# Binding a mixed greasy and charged helical face on a Dietzia histidine kinase

This site poses a chemical problem: leucines and alanines sit among arginine, lysine, glutamate and exposed backbone. A binder has to cover the greasy patches without burying charges or leaving polar groups unpaired. The target is a histidine kinase from Dietzia, possibly just one domain of it, and the binder is a 93-residue miniprotein. Every structure and binding effect described here was computed, not measured.

Target sequence: MRGLIEDLLILSRIEAQNLDIAHERLDLGEVVRNVTESLQPAAVRAGLALVEQVEPAEVIGDALQLERAVTNLVSNAIKFTLGGGSVTVGPTVDEHVATITVADTGIGIPEAEQEHLGTRFFRSSTAQHRSIPGTGLGVNIVQAIADAHGGGLDFDSVEGEGTTFRLAVPLWSAGAGSPTT

Starting binder sequence: SYIKRFPKKTQKDYKKYKPKIKKAKTPKEAVKLGKEFVKKNPDANSDAFQQLAQDVQIALINLGDDGKYDDEFGNLDFGKSPEEFLKEMRKLL

In silico complex, binder last:
């Protein structure tokens, strides 16, 4: 149903920061756990290991939107990981940032296509061959969700070896009080 | 958590439908349950419908659906405004 023009309109709204997110204290560890538990049957069907590495990571944000973002990253990882492979998901924290890493041992993203990833009009050639509708990877909505949380999205990929996406969200510092604007 | 953002009646219905959708044995059953929820909750807000739609999408992925139901629950766009998203959800009825 969605054509290129419809995709362009959706992307324009996302880049205009029209996402209206809730601002509630939440644990990214719980977000990851909920998504990995929900997608275990898909990983089992695909013959791959879906492994979580979870530690507490409290942020201010929208659990519904963050679960959507992580679901998109994990479901893509499952779709593009061959049987016998693995998908590893988990937050890590440093002094200011929690990073949800989704790492797969799948087919990777061709180097030529990596330069276009995250642009408004990108579609992976792999997604096209598999007749995956829409923009293919859902990366642009994940980027918009990350931006709305004051974070970001980054990736590394080697064709034939796998892909790692990193969704960064600022930490909420317990005991330090509210962040200043 | 985010369930408390739903209307009270919708919270009750969502708690009944979430496990049914998770336990659905076919893509058709999962979509049918999603449509039943939408029909029973015409006054639900965008948060409730987004969460329900995601639950159906997860069920479709877990059941191995290859996009047969994308025009219904499989590829709903959550980046739209709440009003536009609610309009799309009503088309499923």

In the starting model, the binder's helix 3 did most of the work. Its Gln50 hydrogen-bonded to target Gln65, Gln54 lay against Arg68, and Ile58 filled a pocket formed by Ser38, Leu39 and Thr71. Asn62 hydrogen-bonded to the backbone of Ser38 and Ala42 while resting on Pro41 and Ala42. From the binder's loops, Tyr2 covered Ala63 and Leu64, Arg5 formed a salt bridge with Asp62, and Phe78 leaned on Arg68. This design was the first incumbent.

## G64A/G79S/E84N

This mutant, with changes in two loops and helix 5, was predicted to be deleterious, so the incumbent stayed. Gly64 had made slight contact with target Arg45; Ala64 hydrogen-bonded to it through its backbone. At position 79, a marginal contact moved from Ile141 to Arg13. Residue 84 was clear of the target before and after. The pose shifted, and binder Asp70 gained a salt bridge with Lys79. These contacts don't explain the loss.

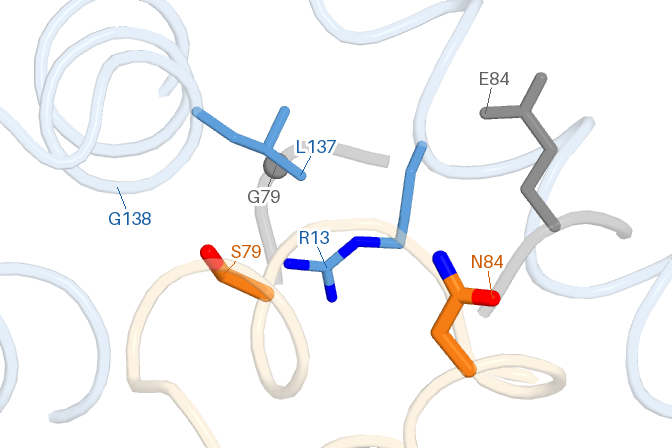
G79S and E84N near target Arg13, Leu137 and Gly138, with the old side chains gray, the new ones orange and the target blue; the old binder is laid onto the new pose. Only one of the repeated predictions is pictured each time, with dashes for its possible hydrogen bonds; the text counts only contacts that most of the models share.

## D47E/L76V

Together, these changes in helix 3 and a loop were predicted to be neutral, and the incumbent was kept. Asp47 had only grazed target Leu64, whereas Glu47 lay against it but put a negative charge near Asp62. Position 76 touched nothing in either version. In the shifted pose, Gln51 also covered Leu64 and Gln54 hydrogen-bonded to Arg68. Repulsion between like charges may have offset the added contact.

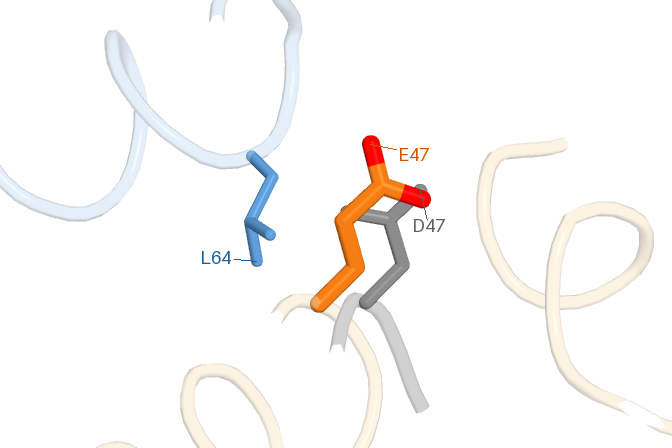
D47E beside target Leu64.

## D71E

This single change in helix 4 was predicted to be harmless, no better or worse than the incumbent, which remained in place. Neither Asp71 nor Glu71 had a steady target contact, although the pose moved somewhat. Both side chains are negatively charged and differ by one carbon, so a small effect is unsurprising.

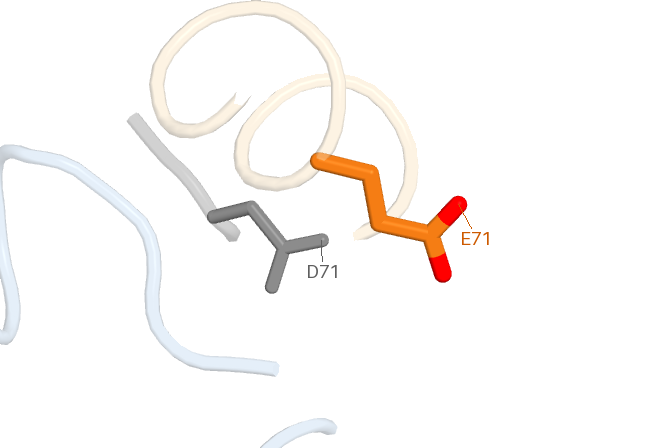
D71E, with the old binder laid onto the new pose; no target residue is close enough to be drawn.

## Q54E/D70W/G79E

This mutant was predicted to be strongly harmful, and the incumbent stayed. Before the changes, Gln54 lay along target Arg68, Asp70 was free of the target and Gly79 sat at the edge of Ile141. The model of the mutant was too uncertain to assign new contacts, so the failure can't be traced to Glu54, Trp70 or Glu79.

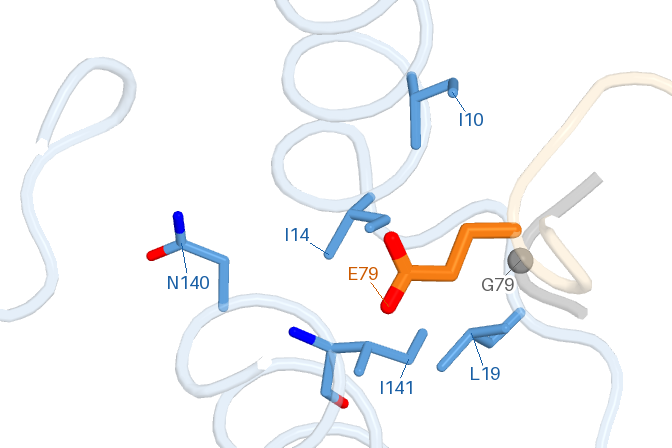
G79E near target Ile10, Ile14, Leu19, Asn140 and Ile141, with the variant laid onto the earlier design's pose.

## Q51K

This lone helix 3 change was predicted to be beneficial, and the mutant became the new incumbent. Gln51 had brushed target Leu64; Lys51 lay firmly against it. The pose shifted, bringing Phe78 onto Ile141 but costing Gln54 its contact with Arg68. A likely reason is that lysine's long hydrocarbon chain can cover a leucine while its charged end stays in water.

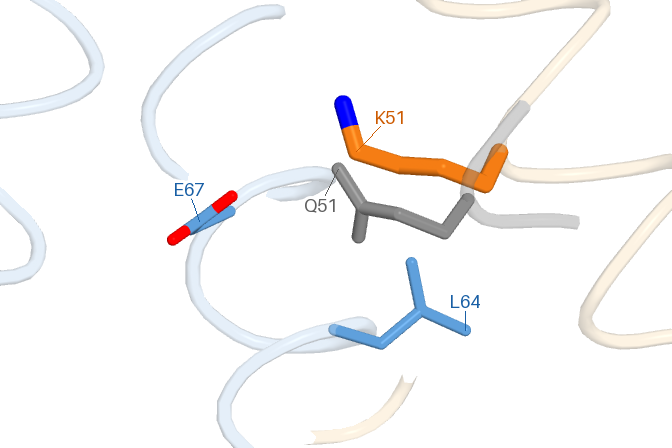
Q51K beside target Leu64 and Glu67.

## K32E/E88K/R90D

These three charge reversals, one in helix 2 and two in helix 5, were together predicted to be helpful, and all were carried forward in a new incumbent. None of the residues touched the target, before or after. Elsewhere, Gln50 settled on Leu64 and Gln54 returned to Arg68, while Gln50 lost its hydrogen bond to Gln65 and Phe78 left Ile141. Contacts made by the changed residues can't explain the gain, and no single change can be credited.

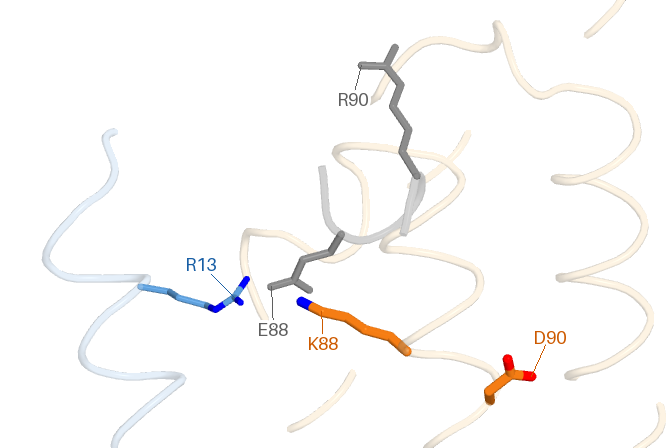
E88K and R90D near target Arg13, with the old binder laid onto the new pose.

## Q54L/E83K

The pair was predicted to be neutral, leaving the incumbent in place. In helix 3, Gln54 had rested on target Arg68; Leu54 spread across Glu67, Arg68 and Thr71. Position 83, in helix 5, had no target contact in either form. Gln50 regained its hydrogen bond to Gln65 but gave up its packing against Leu64 and Arg68. Leucine suited the carbon-rich parts of this patch, yet its broader contact brought no predicted net gain here.

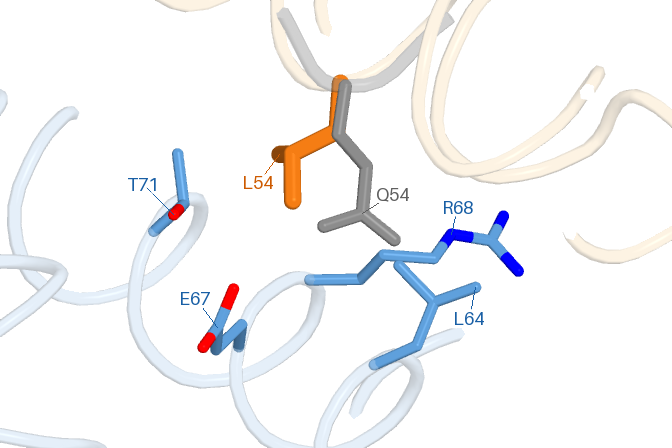
Q54L beside target Leu64, Glu67, Arg68 and Thr71.

## Q50N/Q54M

This double mutant in helix 3 was also predicted to be harmless rather than helpful, and the incumbent stayed. Gln50 had packed against Leu64 and Arg68 and hydrogen-bonded to Arg68; Asn50 made only marginal contact with Gln65 and Arg68. Met54 extended Gln54's contact with Arg68 to include Glu67. Gly74 also gained a backbone-to-backbone hydrogen bond with Ile141. Asparagine's shorter reach may have been balanced by methionine's wider coverage.

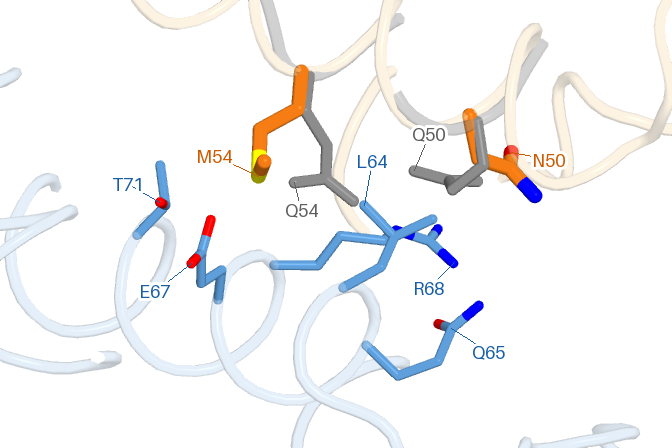
Q54M and Q50N beside target Leu64, Gln65, Glu67, Arg68 and Thr71.

## K22Q

This helix 1 change was predicted to be neutral, and the incumbent was retained. Neither Lys22 nor Gln22 reached the target. The only difference noted was a new hydrogen bond from the backbone of Leu76 to Arg68. Removing a positive charge this far from the interface apparently mattered little.

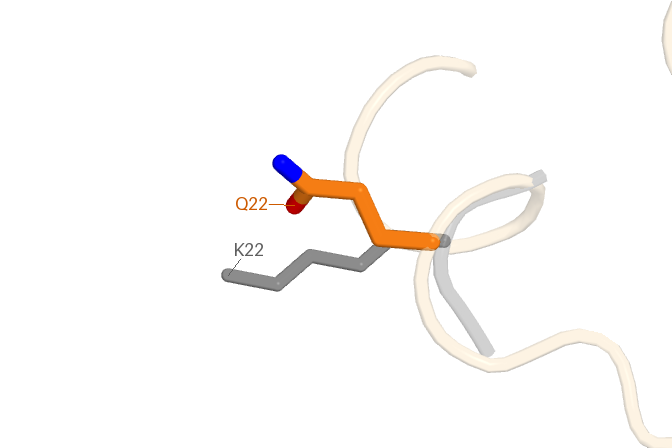
K22Q; no target residue is close enough to be drawn.

## K51I

This single change was predicted to be severely deleterious, so Lys51 stayed in the incumbent. Ile51 still covered target Leu64, just as lysine had, but the pose shifted and neighboring Gln50 lost its own contact with that leucine. Covering Leu64 was therefore not enough. Isoleucine lacks lysine's positive charge, which is a plausible reason for the drop.

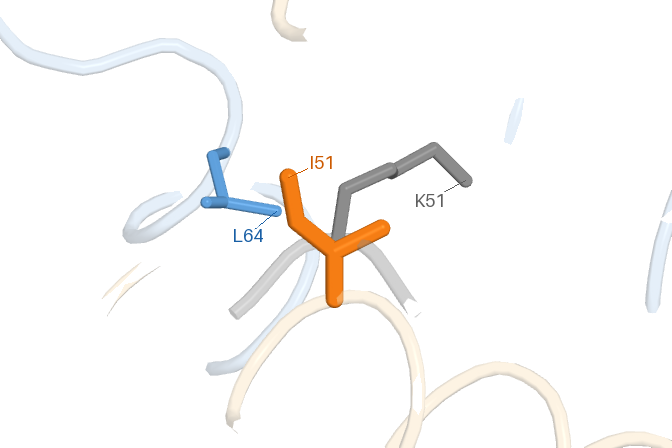
K51I beside target Leu64.

## K39E/Q54L

This pair was predicted to be beneficial, and both changes entered the new incumbent. Position 39, in helix 2, was away from the target with either residue. Leu54 again covered Glu67, Arg68 and Thr71, where Gln54 had met only Arg68. Gln50 hydrogen-bonded to Gln65 but lost its packing on Leu64 and Arg68, and the backbone of Asn62 lost a hydrogen bond to Arg45. Since Q54L had been neutral alongside E83K, the gain can't be assigned to leucine alone, and the contacts show no role for Glu39.

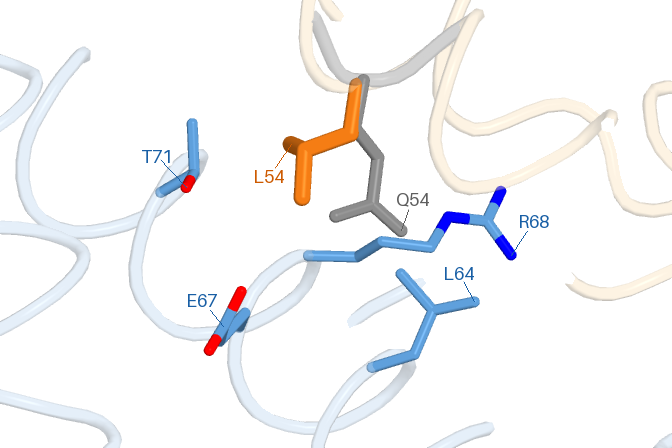
Q54L beside target Leu64, Glu67, Arg68 and Thr71.

## L54Y/I61S/G74F

This triple mutant was predicted to be strongly harmful, and the incumbent held. Tyr54 actually gained contacts, keeping Leu54's three partners while adding Leu64 and a hydrogen bond to Thr71. In the same helix, however, Ile61 had packed against target Leu39, and Ser61 managed only marginal contact with Leu39, Ala42 and Ser75. Gly74's slight contacts with Arg68 and Ile141 vanished with Phe74. Tyr2 also let go of Glu67, and Gln50 lost its hydrogen bond to Arg68. Serine is probably too small and polar to replace isoleucine against Leu39, but the three effects weren't separated.

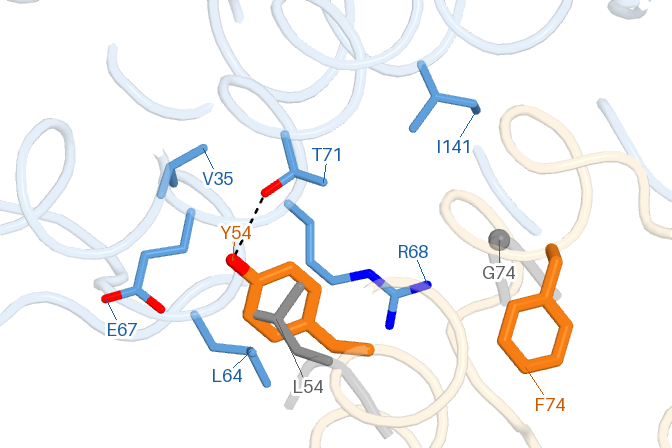
L54Y and G74F near target Val35, Leu64, Glu67, Arg68, Thr71 and Ile141.

## K51Q/L54Q/D90R

Restoring the starting residues at these three positions was predicted to be highly deleterious, and the incumbent was unchanged. Gln51 merely grazed Leu64, and Gln54 kept Arg68 but lost Glu67 and Thr71. Residue 90 remained clear of the target. Helix 4 suffered too: Asp70 lost its hydrogen bond to Ser75, Asp71 its bond to the backbone of Gly138, and the backbone of Phe73 its bond to Arg68. Reduced coverage by the two glutamines probably contributed, though their shares are unknown.

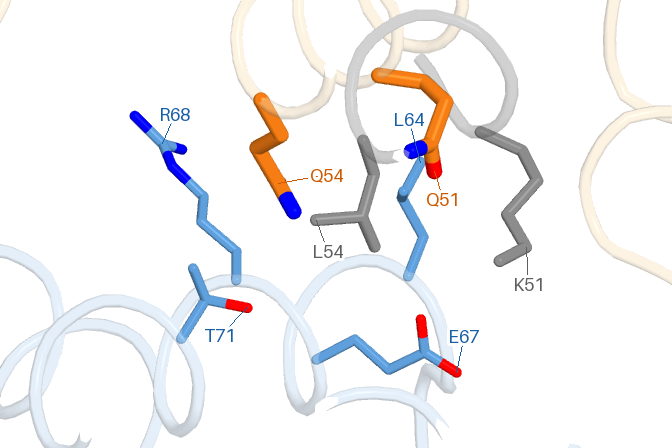
L54Q and K51Q beside target Leu64, Glu67, Arg68 and Thr71.

## N62L

This change, tested alone in helix 3, was predicted to be severely harmful, and Asn62 was kept. Its side chain had hydrogen-bonded to the backbone of Ser38 and Ala42 while resting on Pro41. Leu62 packed against Pro41 and Ala42, and its backbone bonded to Arg45, but its side chain could not hydrogen-bond. Asp70 and Asp71 also lost their bonds to Ser75 and the Gly138 backbone, although Asp70 gained a salt bridge with Lys79. The likeliest cause is the loss of polar pairing with the target backbone.

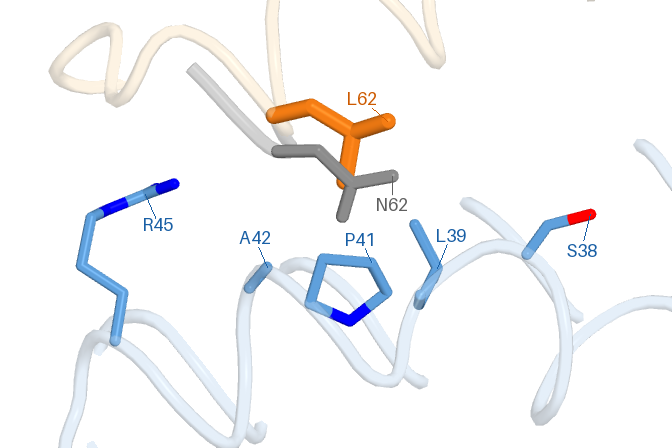
N62L beside target Ser38, Leu39, Pro41, Ala42 and Arg45.

## L63V/D70E

The pair was predicted to be deleterious, and the incumbent remained. Locally, little changed: residue 63 in helix 3 stayed at the fringe of Arg45, and Glu70 kept the hydrogen bond that Asp70 had made to Ser75. The backbones of Ile61 and Asn62 even gained bonds to Arg45. Farther off, Tyr2 lost its contacts with Glu67, and Asp71 its bond to the Gly138 backbone. Those losses may matter, but contacts at the changed positions don't explain the result.

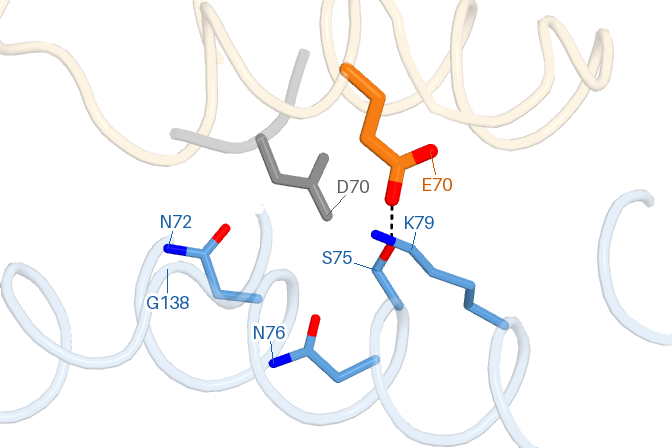
D70E near target Asn72, Ser75, Asn76, Lys79 and Gly138.

## D47E/N62D/F73L

This mutant was predicted to be harmful, so none of its changes was adopted. Glu47 packed against Leu64 but again sat near like-charged Asp62 of the target. Binder Asp62 kept Pro41 and the Ala42 backbone, and its own backbone bonded to Arg45, but its side chain lost the Ser38 backbone. Leu73 lacked the backbone hydrogen bond to Arg68 that Phe73 had made. New contacts, including a salt bridge from Lys51 to Glu67, did not compensate. Added negative charge may have hurt, but the changes weren't isolated.

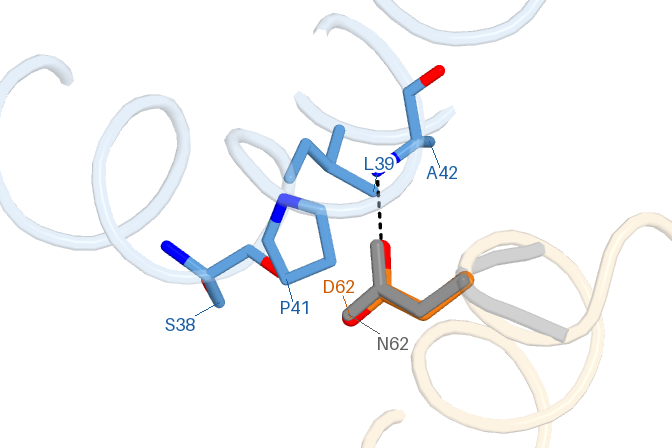
N62D beside target Ser38, Leu39, Pro41 and Ala42.

## The final design

The best design overall was the K39E/Q54L mutant, which also carried Q51K and K32E/E88K/R90D. It was predicted to be far better than the starting binder, with a confidently modelled interface.

Final binder sequence: SYIKRFPKKTQKDYKKYKPKIKKAKTPKEAVELGKEFVEKNPDANSDAFQKLALDVQIALINLGDDGKYDDEFGNLDFGKSPEEFLKKMDKLL

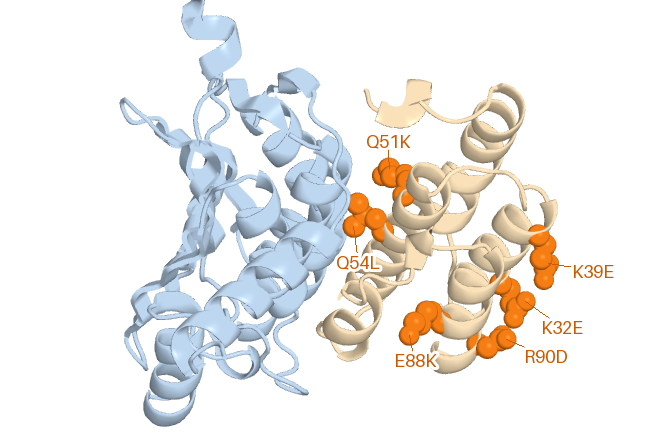
The whole final complex, with the target pale blue, the binder pale orange and side chains that differ from the start shown as orange spheres.

## What this target wants from a binder

The predictions favored a helix 3 that alternates greasy and polar contacts. Position 51 wanted a long, positively charged side chain over Leu64: lysine beat glutamine, and isoleucine failed despite touching the same leucine. Position 62 wanted asparagine, whose side chain paired with the backbone of Ser38 and Ala42. Leucine there was strongly disfavored, and aspartate appeared only in a losing combination.

At position 54, leucine offered broad cover over Glu67, Arg68 and Thr71, but its benefit depended on the accompanying changes. Ile58 and Ile61 supplied greasy cover around Leu39, and serine at 61 looked risky, though it was never tested alone. Gln50 bonded to Gln65 and Arg68; asparagine was tolerated there alongside Met54.

Around this core, Tyr2 covered Ala63, Leu64 and Glu67, while Arg5 found an acidic partner, Glu24 in the final model. Asp70 and Asp71 bonded to Ser75 and to the backbone of Gly136 and Gly138. Their loss accompanied several poor predictions, which is suggestive rather than conclusive.

The predictions advised against trading polar pairing for grease at position 62, giving up lysine at 51, or adding negative charge near Asp62 in the hope that extra contact would pay for it. Charge changes away from the interface could accompany gains, but these contacts don't reveal why.